Designing a small binder for a Rhodococcus DUF5361 protein

The target is a DUF5361 domain-containing protein from Rhodococcus, possibly just one domain of it. Its site spans several helices and neighboring loops, with a hydrophobic patch bordered by charged side chains.

Target sequence: MTALLALMDEHREAIESDLLDRGLRLSRLGTPDLLWSELKAVVKRALGDPYSALLRAVDPDSAGWGKRELLLAELIDTARWLKWAKTPDGQRNLRHPKPIPRPGVEKPEVLGTDAVPIDEMDSWLGWSA

Starting binder, 63 residues: QPPRPITAEDLEAAMRAAGEEPDPENIREFLAKTQPALNEQGFSDAEALRSYRDFLDFVDDDN

Backbone model:
């Protein structure tokens, strides 16, 4: 049994939901209404789609994390670091902000215990996380 | 008009008529997923065999 058949058995409702979004019905599989090749294409795309029902079922930690969400997390991390850098704690390199958790990407905490002068902006690009 | 049930025996006979030895596991999986739709559509044995060959392509690769 292939991995695709296993997905159909384990995640049937999610696949049906993604097919319905395209006006296709899993109950018609094998007929001109839904070819086997069309099902394969929809499933493969859904596994790479952060907003699909199938990805939510298979890998819920990754669901909802598209390119836009990842970029927003980076922007928020940067903004929090910039705000912190202007505080007394930031001037002493103490209690620095933690990055927003995100799937499959670990942003290491910067271990620089020395204070980073706020006017040396290039050290921020090597940053923090 | 009433649908004619497509059976594993029908597919096995069609495969052998085409010079191929049937694989019972693949036929069982194919029918488990499609048999109600094929019966409702009123598929002939030839149409069912064509759909089954598409299923074989579906299961034969990881592409």
């Amino acid at each position: 049994m292939t991995a695709l058949l296993a997905l159909m058995d384990e995640h049937r409702e999610a696949i049906e939901s993604d097919l319905l979004d395209r006006g296709l019905r899993l109950s018609r599989l094998g007929t001109p209404d839904l070819l086997w090749s069309e099902l394969k294409a929809v499933v493969k795309r859904a596994l790479g789609d952060p907003y699909s029902a199938l990805l939510r079922a298979v890998d819920p930690d990754s669901a909802g994390w598209g390119k836009r969400e990842l970029l927003l997390a980076e922007l928020i991390d940067t903004a929090r670091w910039l705000k912190w850098a202007k505080t007394p704690d930031g001037q002493r390199n103490l209690r620095h902000p933690k990055p927003i958790p995100r799937p499959g990407v670990e942003k290491p905490e910067v271990l620089g215990t020395d204070a980073v002068p706020i006017d040396e902006m290039d050290s921020w690009l090597g940053w923090s996380a | 008009q009433p649908p004619r049930p497509i059976t594993a025996e029908d597919l096995e006979a069609a495969m052998r008529a085409a010079g191929e030895e049937p694989d019972p596991e693949n036929i069982r999986e194919f029918l488990a997923k499609t048999q109600p739709a094929l019966n409702e559509q009123g598929f002939s044995d030839a149409e069912a065999l064509r759909s089954y060959r598409d299923f074989l392509d579906f299961v034969d690769d990881d592409n």

The binder's second and third helices lie against target L5, M8, L29 and W36, with target D9, R28 and K40 nearby. All structures and binding effects here are computed, not measured. Each variant makes swaps in the baseline, meaning the best binder so far, and is compared with it.

1. In helix 2, binder E29 sits near the like-charged target D9; in helix 3, F55 rests on target L5 and W36. With E to D at position 29 and F to L at position 55, is binding predicted to be tighter? No, far weaker. No reliable bound arrangement emerges, so contacts cannot show which swap is responsible.

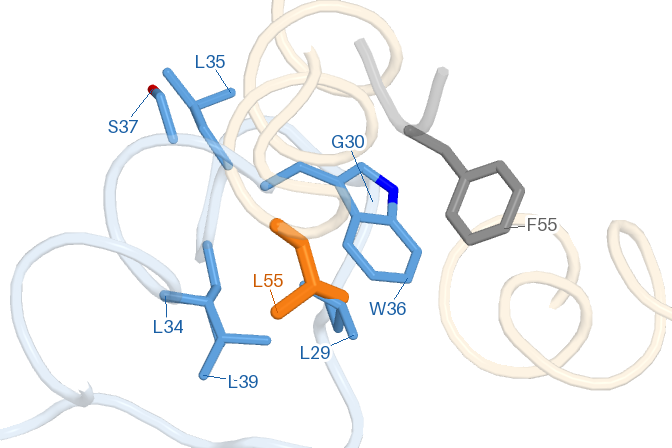
F to L at position 55, overlaid on the earlier pose near target L29 and W36, with the old side chain gray, the new orange and the target blue. These views use one predicted model apiece and draw its polar contacts as dashes; the text goes by what most predictions agree on, which may be fewer bonds.

2. Binder A37 touches target R28, F55 meets target L5 and W36, and F58 nestles among target L4, L5, M8, W36, L39 and K40. Are A to S at position 37, F to Y at position 55 and F to N at position 58 a help or a hindrance? A large predicted hindrance. S37 adds hydrogen bonds to the target backbone, but Y55 keeps only target W36, and N58 meets target W36, S37 and K40. Lost hydrophobic packing probably outweighs the new bonds.

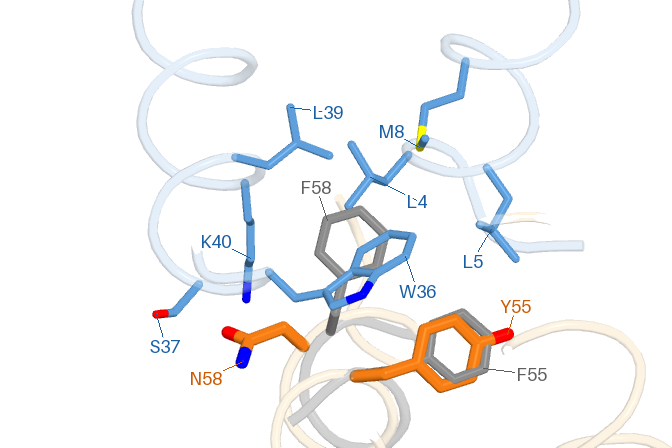
F to N at position 58 and F to Y at position 55, beside target L5, W36 and K40.

3. Binder K33 lies on target L5, M8 and W36 and forms a salt bridge with target D9, while L38 grazes target G30 and T31. Would K to W at position 33 with L to M at position 38 beat the baseline? Yes, by prediction, and both swaps carry forward. W33 spreads across target M8, D9, R12, L26, L29 and W36, whereas M38 makes no lasting contact. The broad ring plausibly repays the lost salt bridge, though neither swap is tested alone.

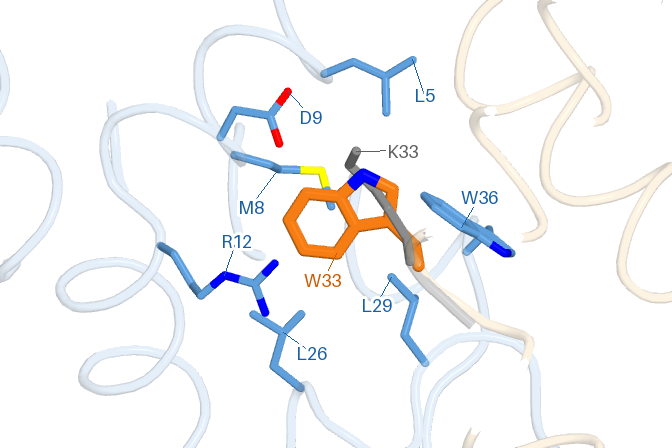
K to W at position 33, among target M8, D9, R12, L29 and W36.

4. Binder F55 covers target L5 and W36, D57 brushes target K40, and V59 meets target T2 and L5. Does a variant with F to R at position 55, D to E at position 57 and V to L at position 59 outperform the baseline? No, it is predicted to underperform badly, with no dependable placement on the target. Putting a charge against the hydrophobic patch is one possible cause.

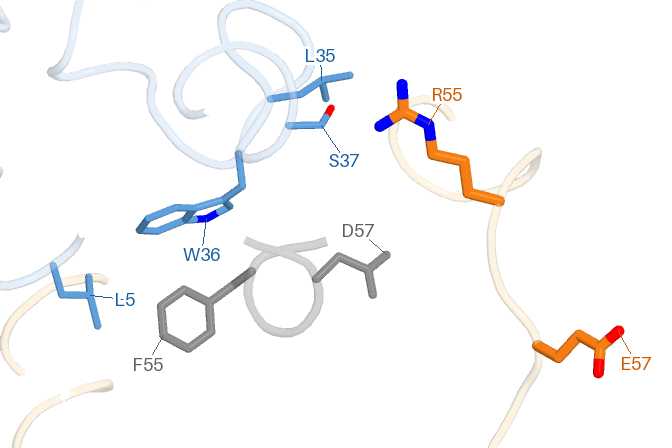
D to E at position 57 and F to R at position 55, overlaid on the earlier pose near target L5 and W36.

5. In this baseline, D61 in the binder's tail only skims target T2. Does D to Q at position 61 count as a gain in binding? No, the computed effect is neutral, and D61 stays. Q61 forms a hydrogen bond with target K40, which apparently adds little.

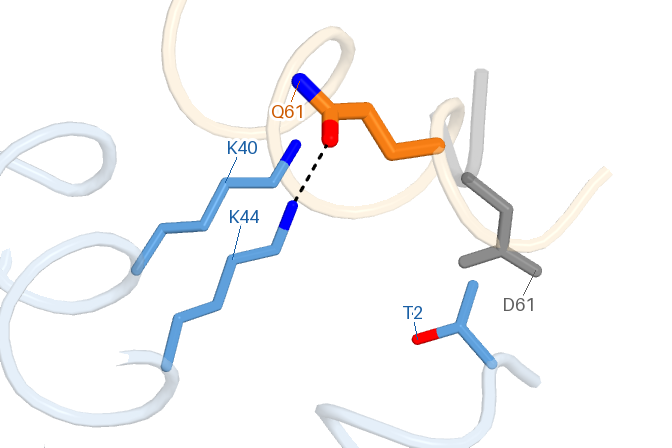
D to Q at position 61, with target T2, K40 and K44.

6. Binder E40 forms a salt bridge with target R28, and F58 fills the hollow around target L4, L5, M8 and W36. Do E to Y at position 40 and F to Y at position 58 tighten predicted binding? No, they weaken it. Y40 hardly reaches target R28, and Y58 trades the hollow for target S37 and a backbone hydrogen bond with target K40. Either the lost charge pair or a hydroxyl unsuited to oily surroundings could be responsible.

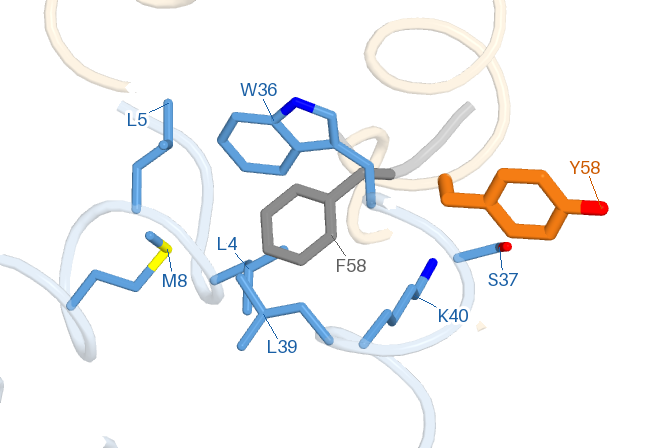
F to Y at position 58, with target L5, M8, W36, S37 and K40.

7. Binder W33 spans target M8, L29, W36 and their neighbors, while V59 touches target T2 and L5. What is the verdict on W to V at position 33 with V to S at position 59? A major hindrance to predicted binding, leaving no convincing complex. Both swaps remove nonpolar surface, and valine is probably too short to replace the ring.

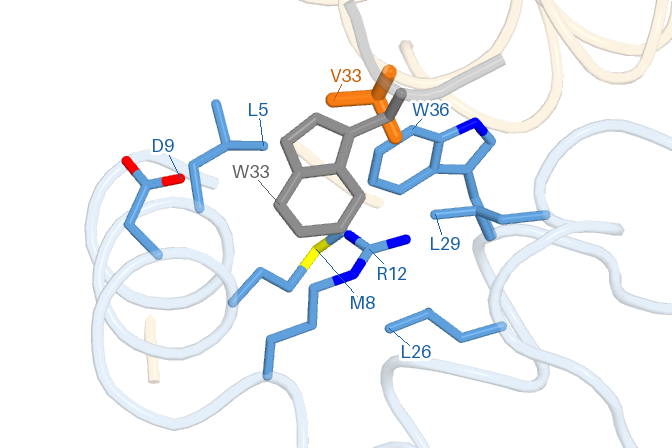
W to V at position 33, near target M8, R12, L29 and W36.

8. Binder V59 sits against target T2 and L5. If built, would a variant with only V to L at position 59 beat the baseline? Probably not; they are predicted to be even, so V59 remains. L59 contacts target M1 and L5, while binder F55 loses target L5, suggesting that packing is merely redistributed.

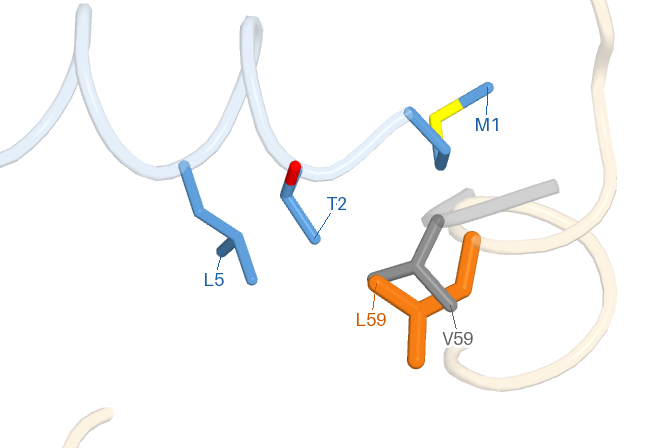
V to L at position 59, beside target M1, T2 and L5.

9. Binder T34, in helix 2, leans on target L29 and W36. Does T to S at position 34 outperform the baseline? Yes, predicted binding improves, and S34 joins the baseline. Serine forms hydrogen bonds with target W36 and the backbone of target L29, and binder D61 now lies against target L4 and K40. Dropping threonine's methyl group may let the hydroxyl approach its partners more closely.

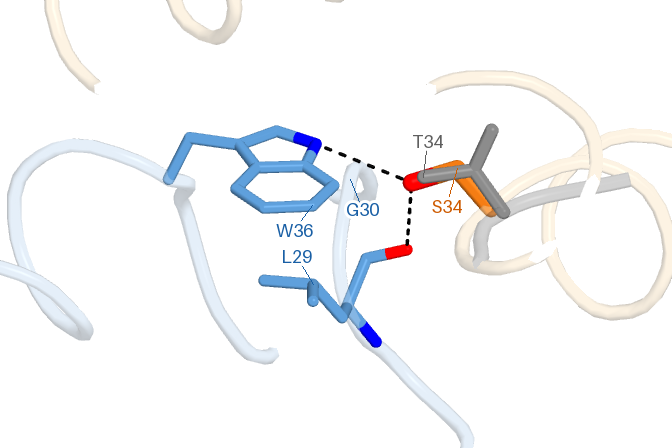
T to S at position 34, with target L29, G30 and W36.

10. Binder F55 contacts both target L5 and W36. Is F to W at position 55 a gain-of-binding swap? No, it brings a large predicted loss. W55 retains only target W36, and binder E29 and D61 slip off target L5 and L4, respectively. The larger ring seems to fit poorly and disturb the surrounding interface.

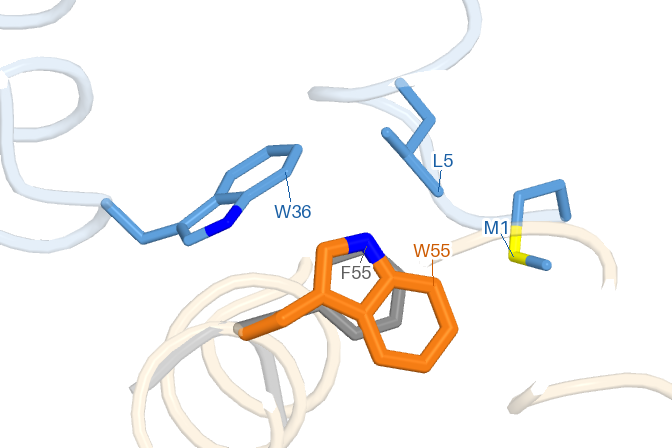
F to W at position 55, near target M1, L5 and W36.

11. Binder F55 and F58 share target L5 and W36, with F58 also reaching target L4, M8, L39 and K40. Is tighter binding expected from F to W at position 55 plus F to D at position 58? No, much weaker, and the binder's placement becomes uncertain. W55 is already unfavorable alone, and a carboxylate among hydrophobic side chains probably adds a penalty.

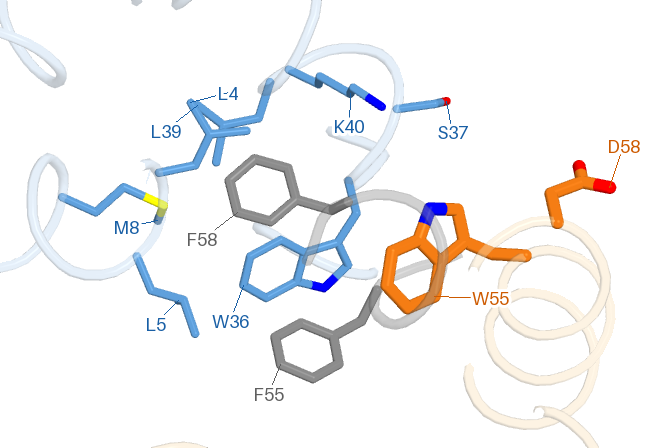
F to D at position 58 and F to W at position 55, overlaid on the earlier pose by target L5, M8 and W36.

12. Binder F43, in the loop between helices 2 and 3, rests on target T31 and P32. Does F to L at position 43 help or hinder predicted binding? Neither, really, and the baseline stands. L43 only grazes target G30 and P32, so the ring's contacts appear dispensable.

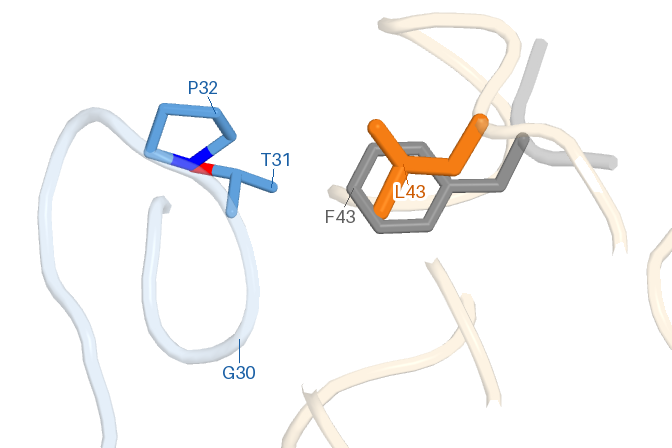
F to L at position 43, beside target G30, T31 and P32.

13. Binder E29 touches target L5 near target D9, W33 covers target M8, R12, L26, L29 and W36, and F55 meets target L5 and W36. Would E to K at position 29, W to F at position 33 and F to V at position 55 beat the baseline? No, they are predicted to fall far short, with no trustworthy binding arrangement. Shrinking two aromatic side chains may cost more than any attraction to target D9 could return.

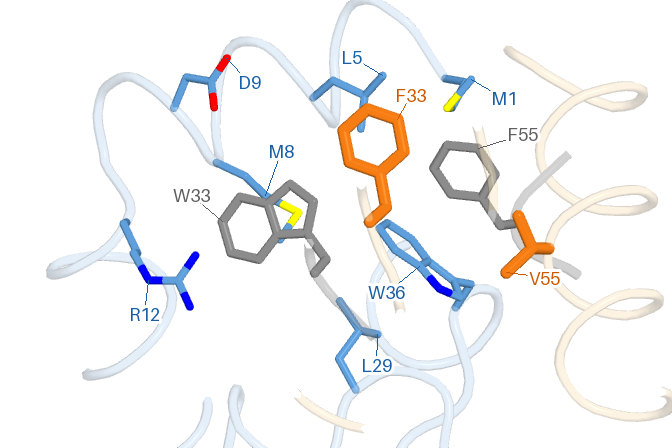
W to F at position 33 and F to V at position 55, with target L5, M8, L29 and W36.

14. Binder M15, in helix 1, has no stable target contact, Q41 forms a hydrogen bond with target R28, and D61 touches target L4 and pairs with target K40 and K44. Do M to V at position 15, Q to W at position 41 and D to Q at position 61 outperform the baseline? No, predicted binding is alike, so none is kept. W41 lies across target R28, T31, P32 and D33, while V15 and Q61 hold no contact. New packing may offset the lost salt bridges.

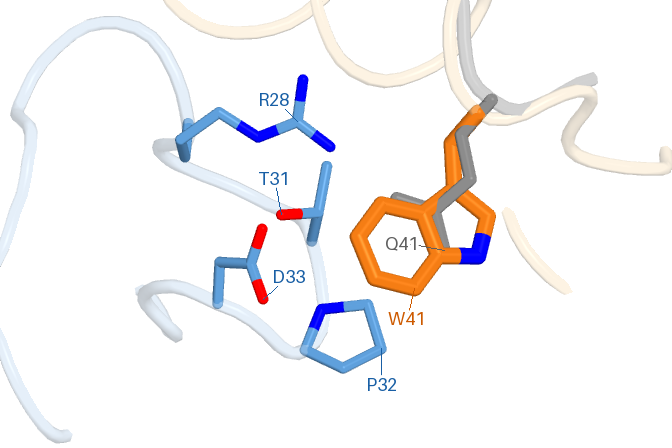
Q to W at position 41, with target R28, T31, P32 and D33.

15. Binder Q41 bonds to target R28, F43 meets target T31 and P32, and V59 touches target T2 and L5. Do Q to W at position 41, F to L at position 43 and V to A at position 59 bring a gain? Yes, predicted binding rises, and all three enter the baseline. W41 takes over target T31 and P32, while L43 and A59 make only glancing contact. Binder D57 gains a salt bridge with target K40, and D61 a backbone hydrogen bond with target L4. Smaller side chains may let the ring and tail settle, but no single swap can take the credit.

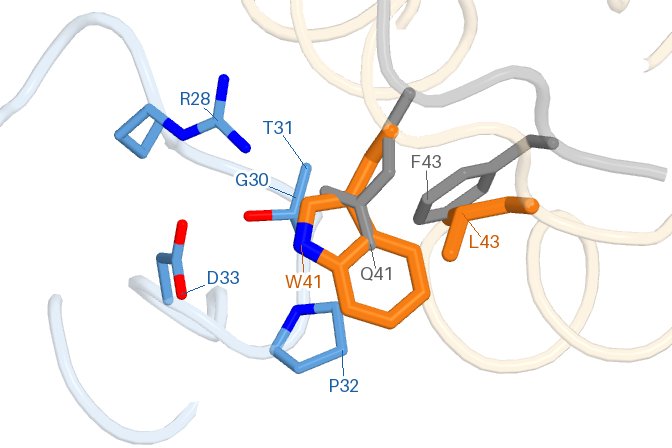
Q to W at position 41 and F to L at position 43, by target R28, T31 and P32.

16. Binder W41 covers target T31 and P32, F55 sits on target L5 and W36, and A59 skims target L5. Do W to Y at position 41, F to N at position 55 and A to S at position 59 make predicted binding tighter? No, far looser, with no well-defined complex. All three add polarity, and earlier variants make position 55 a plausible suspect.

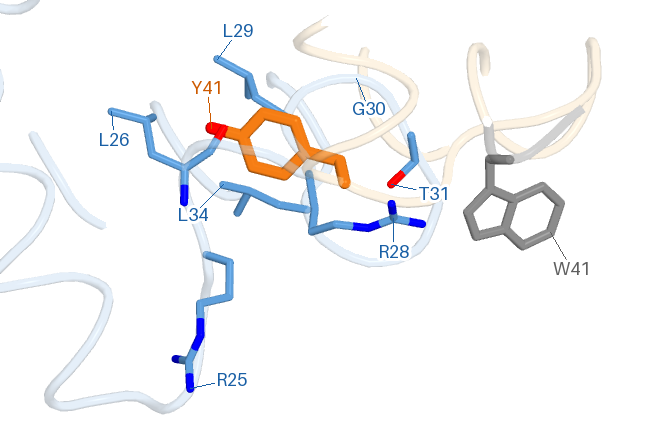
W to Y at position 41, overlaid on the earlier pose near target R28, G30 and T31.

17. Binder D61 now has salt bridges with target K40 and K44, plus packing and a backbone hydrogen bond with target L4. Is D to Q at position 61 a help or a hindrance here? A predicted hindrance. Q61 gives up those contacts and touches only target T2. The charge seems to matter once the tail engages the lysines, which would explain the neutral result in variant 5; in variant 14, other swaps may mask the loss.

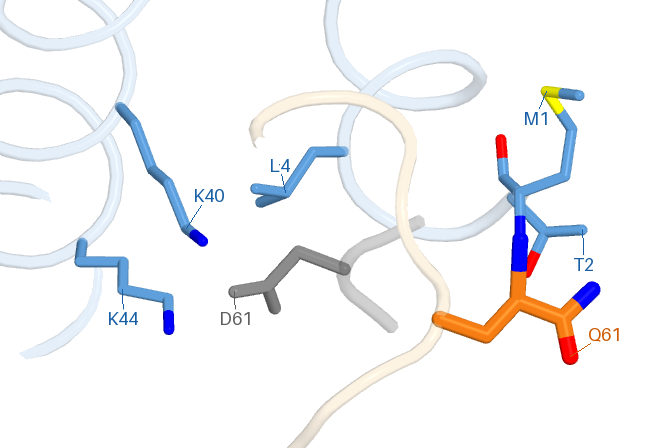
D to Q at position 61, with target T2, L4, K40 and K44.

18. Binder A13, in helix 1, makes no lasting target contact. Would A to T at position 13 beat the baseline? Probably not; the prediction puts them level, and A13 stays. T13 also remains off the interface, and although binder W33 loses target R12, that seems to cost little.

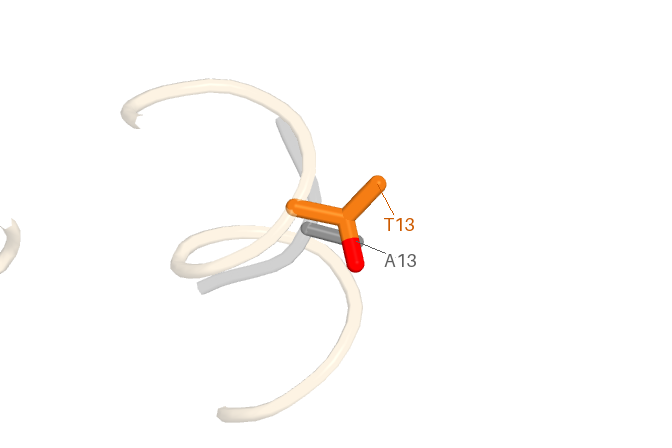
A to T at position 13, with no target residue close enough to draw.

The best design is variant 15, predicted to bind far better than the start. It carries W33, S34, M38, W41, L43 and A59.

Final sequence: QPPRPITAEDLEAAMRAAGEEPDPENIREFLAWSQPAMNEWGLSDAEALRSYRDFLDFADDDN

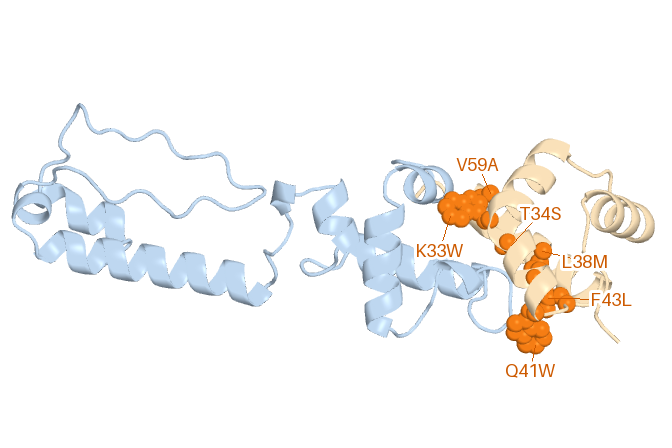
The whole final complex, with the target pale blue, the binder pale orange and side chains that differ from the start as orange spheres.

The predictions favor a binder that covers target L5, M8, L29 and W36 with well-fitted aromatic rings: tryptophan at position 33 and phenylalanine at positions 55 and 58. Every variant replacing one of these fares worse, though only tryptophan at position 55 is tested alone. Beside them, position 34 favors a small serine that can form hydrogen bonds with target W36 and the L29 backbone.

Around that center, the predictions favor acidic binder residues facing basic ones: E40 for target R28, D57 for target K40, and D61 for target K40 and K44. Tryptophan at position 41 suits target T31 and P32 when accompanied by binder L43 and A59. Positions 13, 43 and 59 tolerate modest changes. The swaps to avoid are those that shrink the central rings or make them polar, enlarge position 55, or remove the tail's charge once it is paired.